# A nanobody against a bacterial transcriptional regulator, one mutant at a time

Let's begin with a glutamate, sitting on a loop between a helix and a tyrosine-rich strand. It was the landmark of the site on our target, a bacterial transcriptional regulator.

Here is the target sequence: MTKEDAGSPPAGEGEKTPLIEYPSVYTFKVMGAQGAGFVEHVRELFKRFLGTELSPDSIREQPSSKGKYVSLSVSVYLLSEEQRRAIYDGLHKDERVIYYL

And here is the starting nanobody, our binder: QVQLQESGGGLVQPGSSLRLSCAASGFTFSDNTMHWVRQAPGKGPEWVSSISKSSKYINYATSVKGRFSISRDNPSKTLYLQMNSLRPEDSAVYYCAALVLNFDSDYGGVTYYRGQGTQVTVSS

Folding the sequences together gives this model.
Amino acid sequence: MTKEDAGSPPAGEGEKTPLIEYPSVYTFKVMGAQGAGFVEHVRELFKRFLGTELSPDSIREQPSSKGKYVSLSVSVYLLSEEQRRAIYDGLHKDERVIYYL
Amino acid sequence: QVQLQESGGGLVQPGSSLRLSCAASGFTFSDNTMHWVRQAPGKGPEWVSSISKSSKYINYATSVKGRFSISRDNPSKTLYLQMNSLRPEDSAVYYCAALVLNFDSDYGGVTYYRGQGTQVTVSS
């Protein structure tokens, strides 16, 4: 199928993150099944991570070529590496998230 | 020392069934979403299916939905793929895969692991 559907990991398996200077805007990529309120689920998930609601334009959606899966880009103003790691841990534990980067 | 080892592939005729297994170790299997990915010669990897840690959320690529069934057994740390009504287009090396968090000083901590793969060939 196309290279963007199904949440296939890219050829660069488990990319290392560059050293980040904080605070900065960081973009998480989060993929899950389309429908059943996945975008809303991710919005609520990040609200729990951050303690405040994301702005409406913080999430950009890119549905798969088949329309059954979506990749979301979630932009967050991160204050620390500890916050980034806590968000990744939360994404990892969430049962509806298929992939994240 | 994450290890994933696939088995159960083979050469079969169209319409046949196969069941793949994946033995996992070196990470907390029961806390991870697990995936099947396949790669045909000369093509990029194609995601096949995913299953959440409790099996509550299961997803399939459109090309296999209705024919393939993913399952897991958390006590035995084993992932399965039941493949029915196999077609020549399903011929590929099949890999199980996991995204594992490992925060070290040099990188952001998400590492993709897959095993060595098991060959499935569907041909008359």

That glutamate, target E95, hydrogen-bonded to S52 and S54 in the binder's CDR2 loop. The binder's CDR3 lay across target R85, Y88 and H92 on the helix and Y99 and Y100 on the strand. Residues are numbered sequentially along each chain, without an antibody scheme, and every mutation was in the binder. All structures and outcomes here were computed, and no affinity was measured.

## 1. D31E and K56N

With D31E in CDR1 and K56N in CDR2, predicted binding was essentially unchanged. Before and after, position 31 only grazed target H92, and position 56 only grazed target E95, so there was probably little to lose. The starting sequence remained the working design.

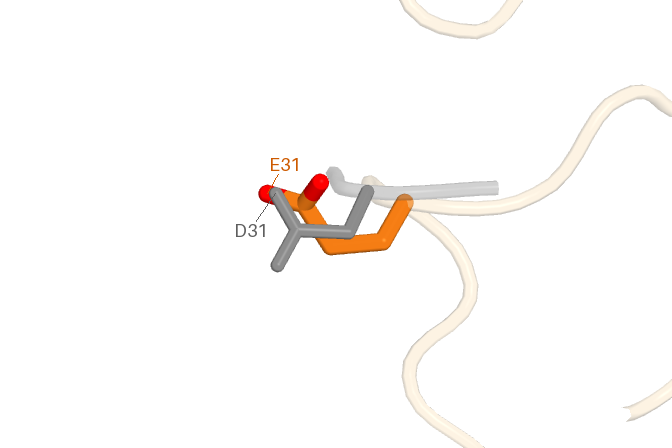
D31E, with the old side chain gray and the new one orange; target residues, blue in the other close-ups, are too distant to appear. Each close-up shows one of several predicted models, with close polar atoms joined by dashes; a bond that most other predictions lack is treated as absent in the text.

## 2. Y57N and G108Y

The mutant carrying Y57N in CDR2 and G108Y in CDR3 ranked worse. Binder Y57 had rested against target E95 and R96, while G108 had skimmed target T17 and R84. No reliable pose emerged, so the cause could have been the lost ring, crowding where glycine had been, or both.

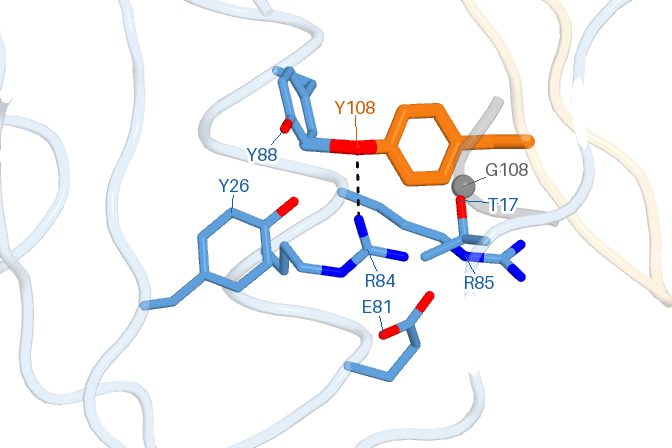
G108Y among target T17, Y26, E81, R84, R85 and Y88.

## 3. L101T and Y107H

Next came L101T and Y107H, both in CDR3, and predicted affinity was far lower. Binder L101 had packed against target Y88 and H92, whereas Y107 hardly reached target R84. The mutant could not be placed with confidence, but a small, polar threonine would plausibly cover those rings less well than leucine.

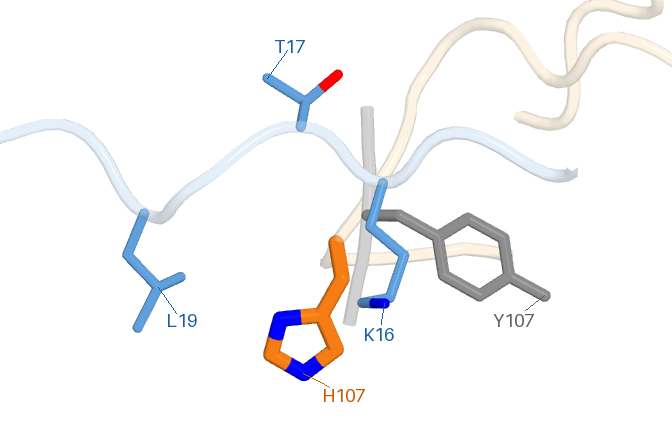
Y107H beside target K16, T17 and L19.

## 4. K56H and L101I

Pairing K56H with L101I sharply reduced predicted binding. Again the pose was uncertain. Binder position 56 had little contact with target E95 and had already tolerated asparagine, so suspicion fell on position 101. Isoleucine branches closer to the backbone than leucine, which may have spoiled the fit against target Y88 and H92.

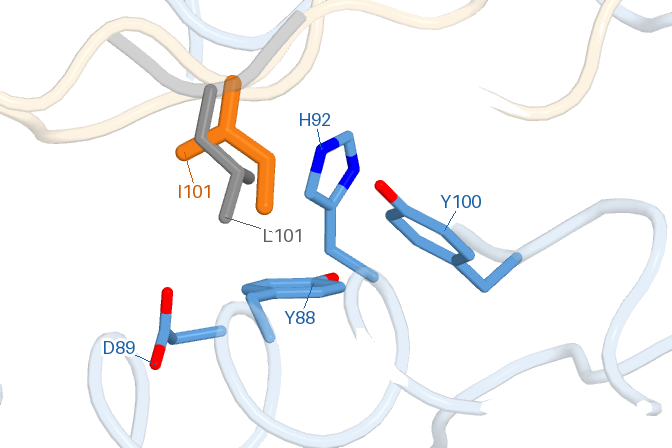
L101I with target Y88, D89, H92 and Y100.

## 5. N32H and Y112F

N32H in CDR1, together with Y112F in CDR3, ranked about level with the working design. In a shifted pose, binder H32 made fuller contact with target H92, and position 112 moved from target E13 to Y99. The new packing brought no evident advantage, and neither mutation was kept.

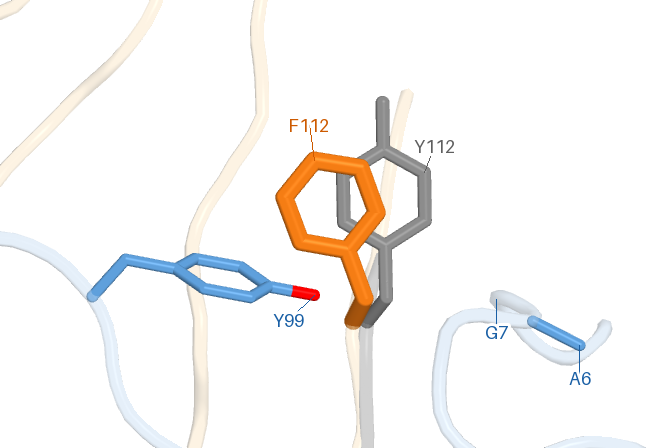
Y112F near target A6, G7 and Y99, with the old binder overlaid on the new pose.

## 6. D106L and Y112I

The CDR3 mutations D106L and Y112I left predicted affinity about where it was. Binder D106 had brushed target K16 and T17, and leucine brushed only K16. As the pose moved, position 112 again traded target E13 for Y99. Greasier side chains apparently offered little here, and the working design stood.

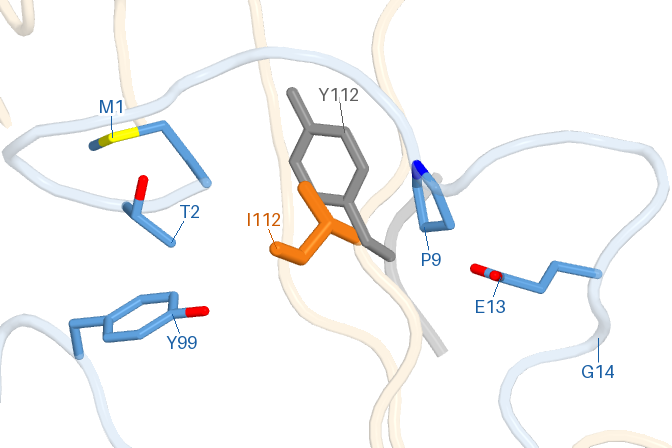
Y112I with target M1, T2, P9, E13, G14 and Y99.

## 7. K53Y and L99Q

With K53Y in CDR2 and L99Q in CDR3, the nanobody was predicted to bind more tightly. Binder Q99 kept leucine's packing against target Y99 and Y100 and added a hydrogen bond to the Y100 backbone, a natural partner for an amide. Position 53 stayed against target E95 but gave up its bond to the K93 backbone.

Elsewhere, binder N32 gained a hydrogen bond to target H92, and binder Y107 and Y112 met target E13 and Y99, respectively. Neither mutation could be credited alone, and both entered the working design.

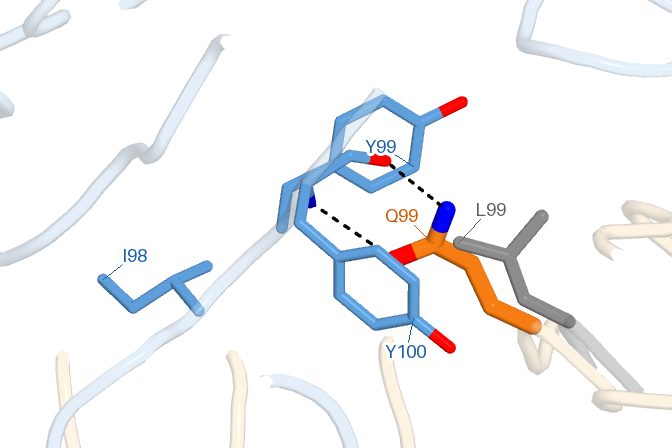
L99Q alongside target I98, Y99 and Y100.

## 8. Q99S and Y112F

Q99S with Y112F ranked far worse. Binder F112 touched target P9 and Y99 just as tyrosine had, but serine scarcely reached the strand and lost the bond to target Y100, making it the likelier cause. Binder N32 and Y107 also lost their new contacts, although Y53 bonded to the backbone of target K93.

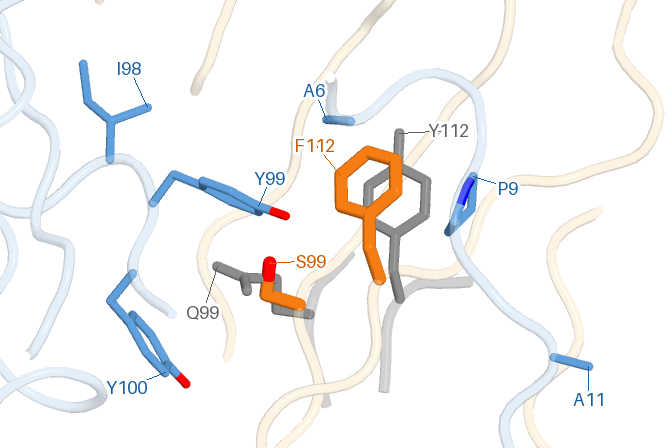
Y112F and Q99S with target A6, P9, A11, I98, Y99 and Y100.

## 9. D31K and V110P

For D31K in CDR1 and V110P in CDR3, predicted affinity was higher. The pose adjusted, and binder K31 hydrogen-bonded to target H92 through its own backbone, so the new charge had no obvious partner. Binder P110 covered target Y88 and Y100 as valine had, and its ring may have stiffened the loop. Both mutations were carried forward, their separate contributions unknown.

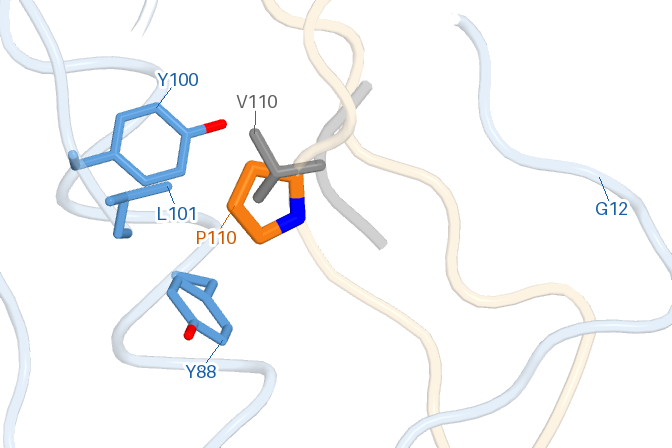
V110P beside target G12, Y88, Y100 and L101.

## 10. Y53N and Y57M

Y53N and Y57M, both in CDR2, were expected to hurt binding badly. Binder N53 retained only a glancing contact with target E95, while M57 still lay against target E95 and R96. Broad aromatic faces may cover these long side chains better than a short amide or flexible methionine does.

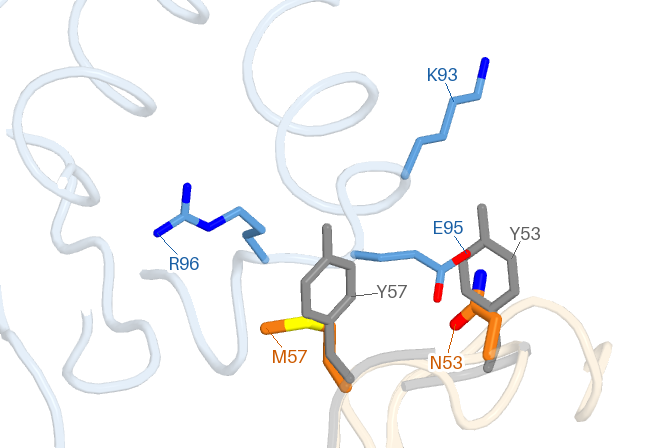
Y57M and Y53N near target K93, E95 and R96.

## 11. N59D and L101I

When N59D in CDR2 accompanied L101I, predicted binding was greatly reduced. Binder N59 had packed against target Y69 and I98, but aspartate only skirted target A33, K68 and Y69. Binder I101 kept leucine's partners, yet the pose changed: binder F103 left target R85 and Y88, and binder H35 left target I98. New contacts from binder T33 and Y107 evidently did not compensate. Either mutation could have been responsible, though L101I had now appeared in two steep declines.

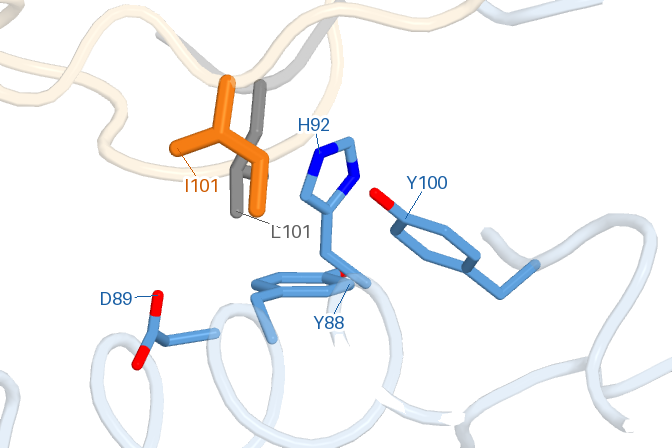
L101I among target Y88, D89, H92 and Y100.

## 12. S52R and Y53H

The CDR2 pair S52R and Y53H gave a mutant predicted to bind much more weakly. Binder R52 bonded to the backbone of target E95 and V97, H53 bonded to target E95, and the F103 backbone bonded to target R85. But in the altered pose, binder S54 lost its backbone bond to the glutamate, and Y57 left target R96. The original close fit was perhaps worth more than the new bonds.

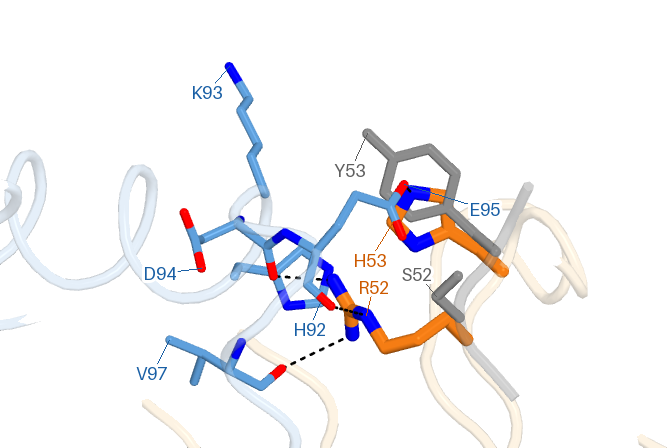
S52R and Y53H with target H92, K93, D94, E95 and V97.

## 13. S105I and Y112R

S105I and Y112R in CDR3 made no clear difference to predicted binding. With the binder repositioned, I105 settled against target K16, while R112 found no lasting partner in place of target S8 and Y99. The changes may have cancelled, or both may have mattered little. Neither was retained.

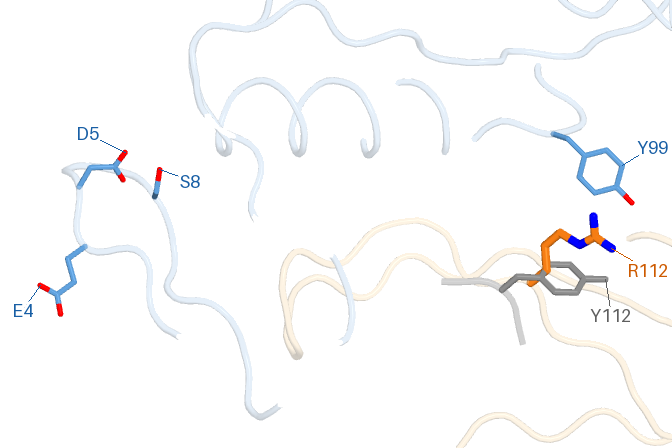
Y112R near target E4, D5, S8 and Y99.

## 14. Q99W and F103W

With Q99W and F103W in CDR3, the design ranked worse. The pose moved, but binder W103 still lay against target R85 and Y88. Binder W99 packed against target Y99 and the target's own L101, giving up the packing and backbone bond at target Y100. That loss offered the simplest explanation, though the bulk at 103 might have contributed.

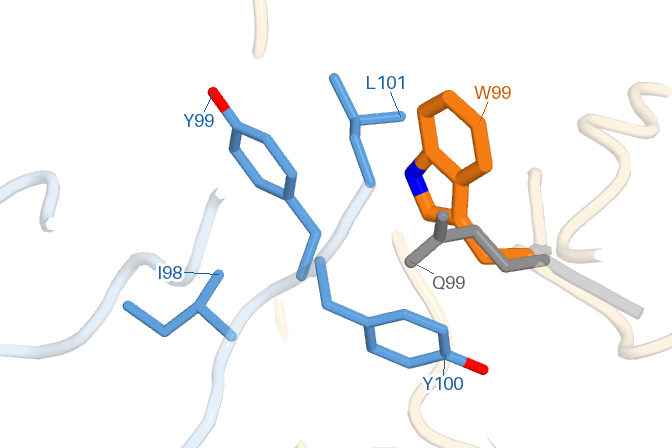
Q99W alongside target I98, Y99, Y100 and L101.

## 15. L101F and Y112F

L101F combined with Y112F lowered predicted affinity. Binder F101 kept target Y88 and H92 and reached R85 and D89, but lost Y100. Binder F103 left target Y88 for other helix contacts, and binder K31 lost its bond to target H92. Since F112 stayed on target Y99, the likelier trouble was the larger ring at 101 displacing its neighbours.

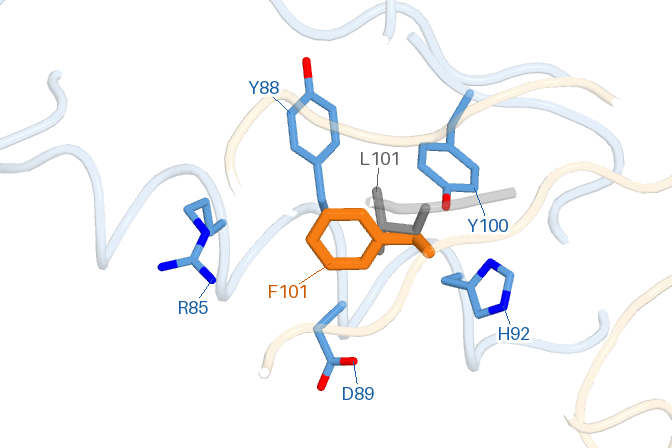
L101F with target R85, Y88, D89, H92 and Y100.

## 16. Y107H and Y112E

With Y107H and Y112E in CDR3, predicted binding was improved. As the binder resettled, position 107 moved from target K16 to L19, and E112 kept only a faint contact with target Y99. Histidine may have fitted that target loop better, but the contacts did not clearly explain the gain. Both mutations joined the working design. The result also pointed to L101T as the main problem in mutant 3.

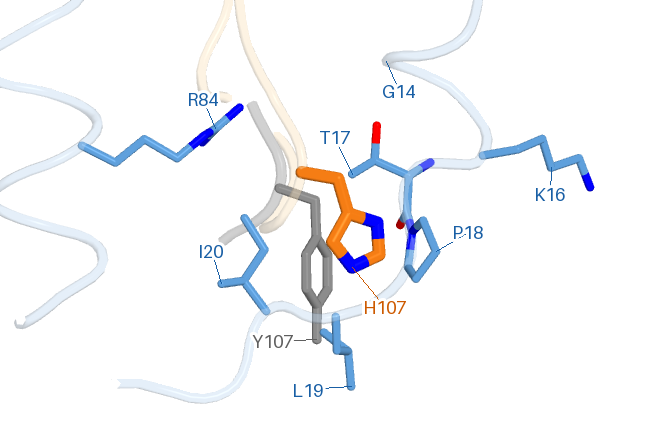
Y107H among target G14, K16, T17, P18, L19, I20 and R84.

## 17. Q99I and H107N

Q99I and H107N in CDR3 were expected to hurt binding. Isoleucine preserved the packing against target Y99 and Y100, but its side chain could not make glutamine's hydrogen bond. Binder N107 left target L19 to pack against T17 and bond to its backbone. In the new pose, binder H35 and Y53 also bonded to the target backbone, apparently without offsetting the losses. Neither mutation was kept.

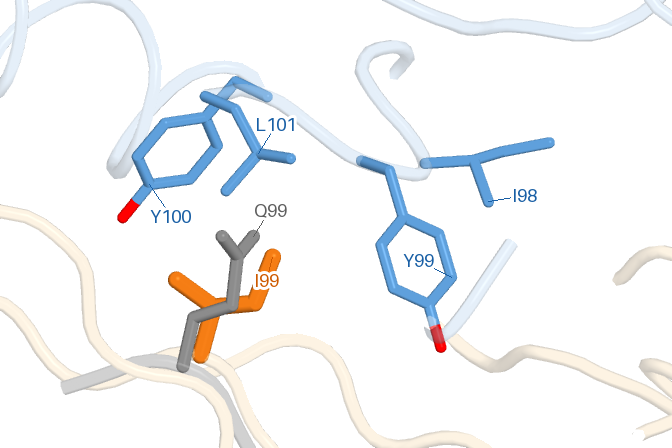
Q99I beside target I98, Y99, Y100 and L101.

## What this target wants from a binder

The best design overall was mutant 16, carrying D31K, K53Y, L99Q, Y107H, V110P and Y112E. It ranked far better than the start, and its interface was predicted with confidence.

Here is its sequence: QVQLQESGGGLVQPGSSLRLSCAASGFTFSKNTMHWVRQAPGKGPEWVSSISYSSKYINYATSVKGRFSISRDNPSKTLYLQMNSLRPEDSAVYYCAAQVLNFDSDHGGPTEYRGQGTQVTVSS

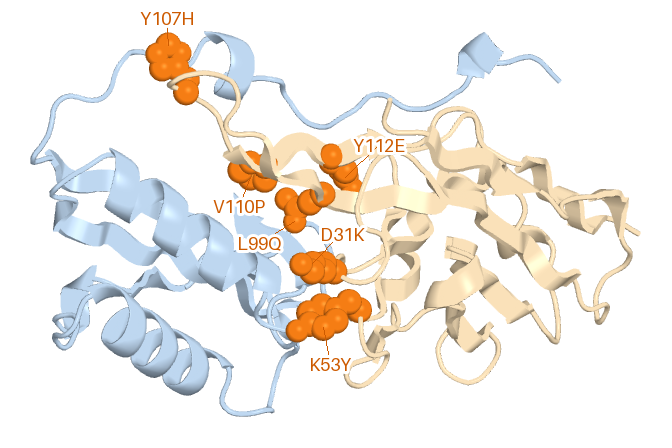
The final complex, with the target pale blue, the binder pale orange and side chains that differ from the start as orange spheres.

So let's return to the glutamate. Around target E95, the predictions favored small hydrogen-bonding serines at binder 52 and 54, flanked by tyrosines at 53 and 57. Along the strand, they favored glutamine at binder 99, long enough to pack and polar enough to bond to the target Y100 backbone. Binder H35 and N59 rested on target I98, and framework W47 on target Y69.

Around target Y88, they favored a hydrophobic cover of binder L101, F103 and P110. Binder H107 against target L19 belonged to the best combination, while binder 112 accepted aromatic, aliphatic and charged side chains.

The predictions argued against threonine, isoleucine or phenylalanine at binder 101, and against serine, tryptophan or isoleucine at 99. They also discouraged removing the CDR2 tyrosines, or putting arginine at 52, aspartate at 59 or tyrosine at 108. Because the mutations came in pairs, each of these preferences remained an inference.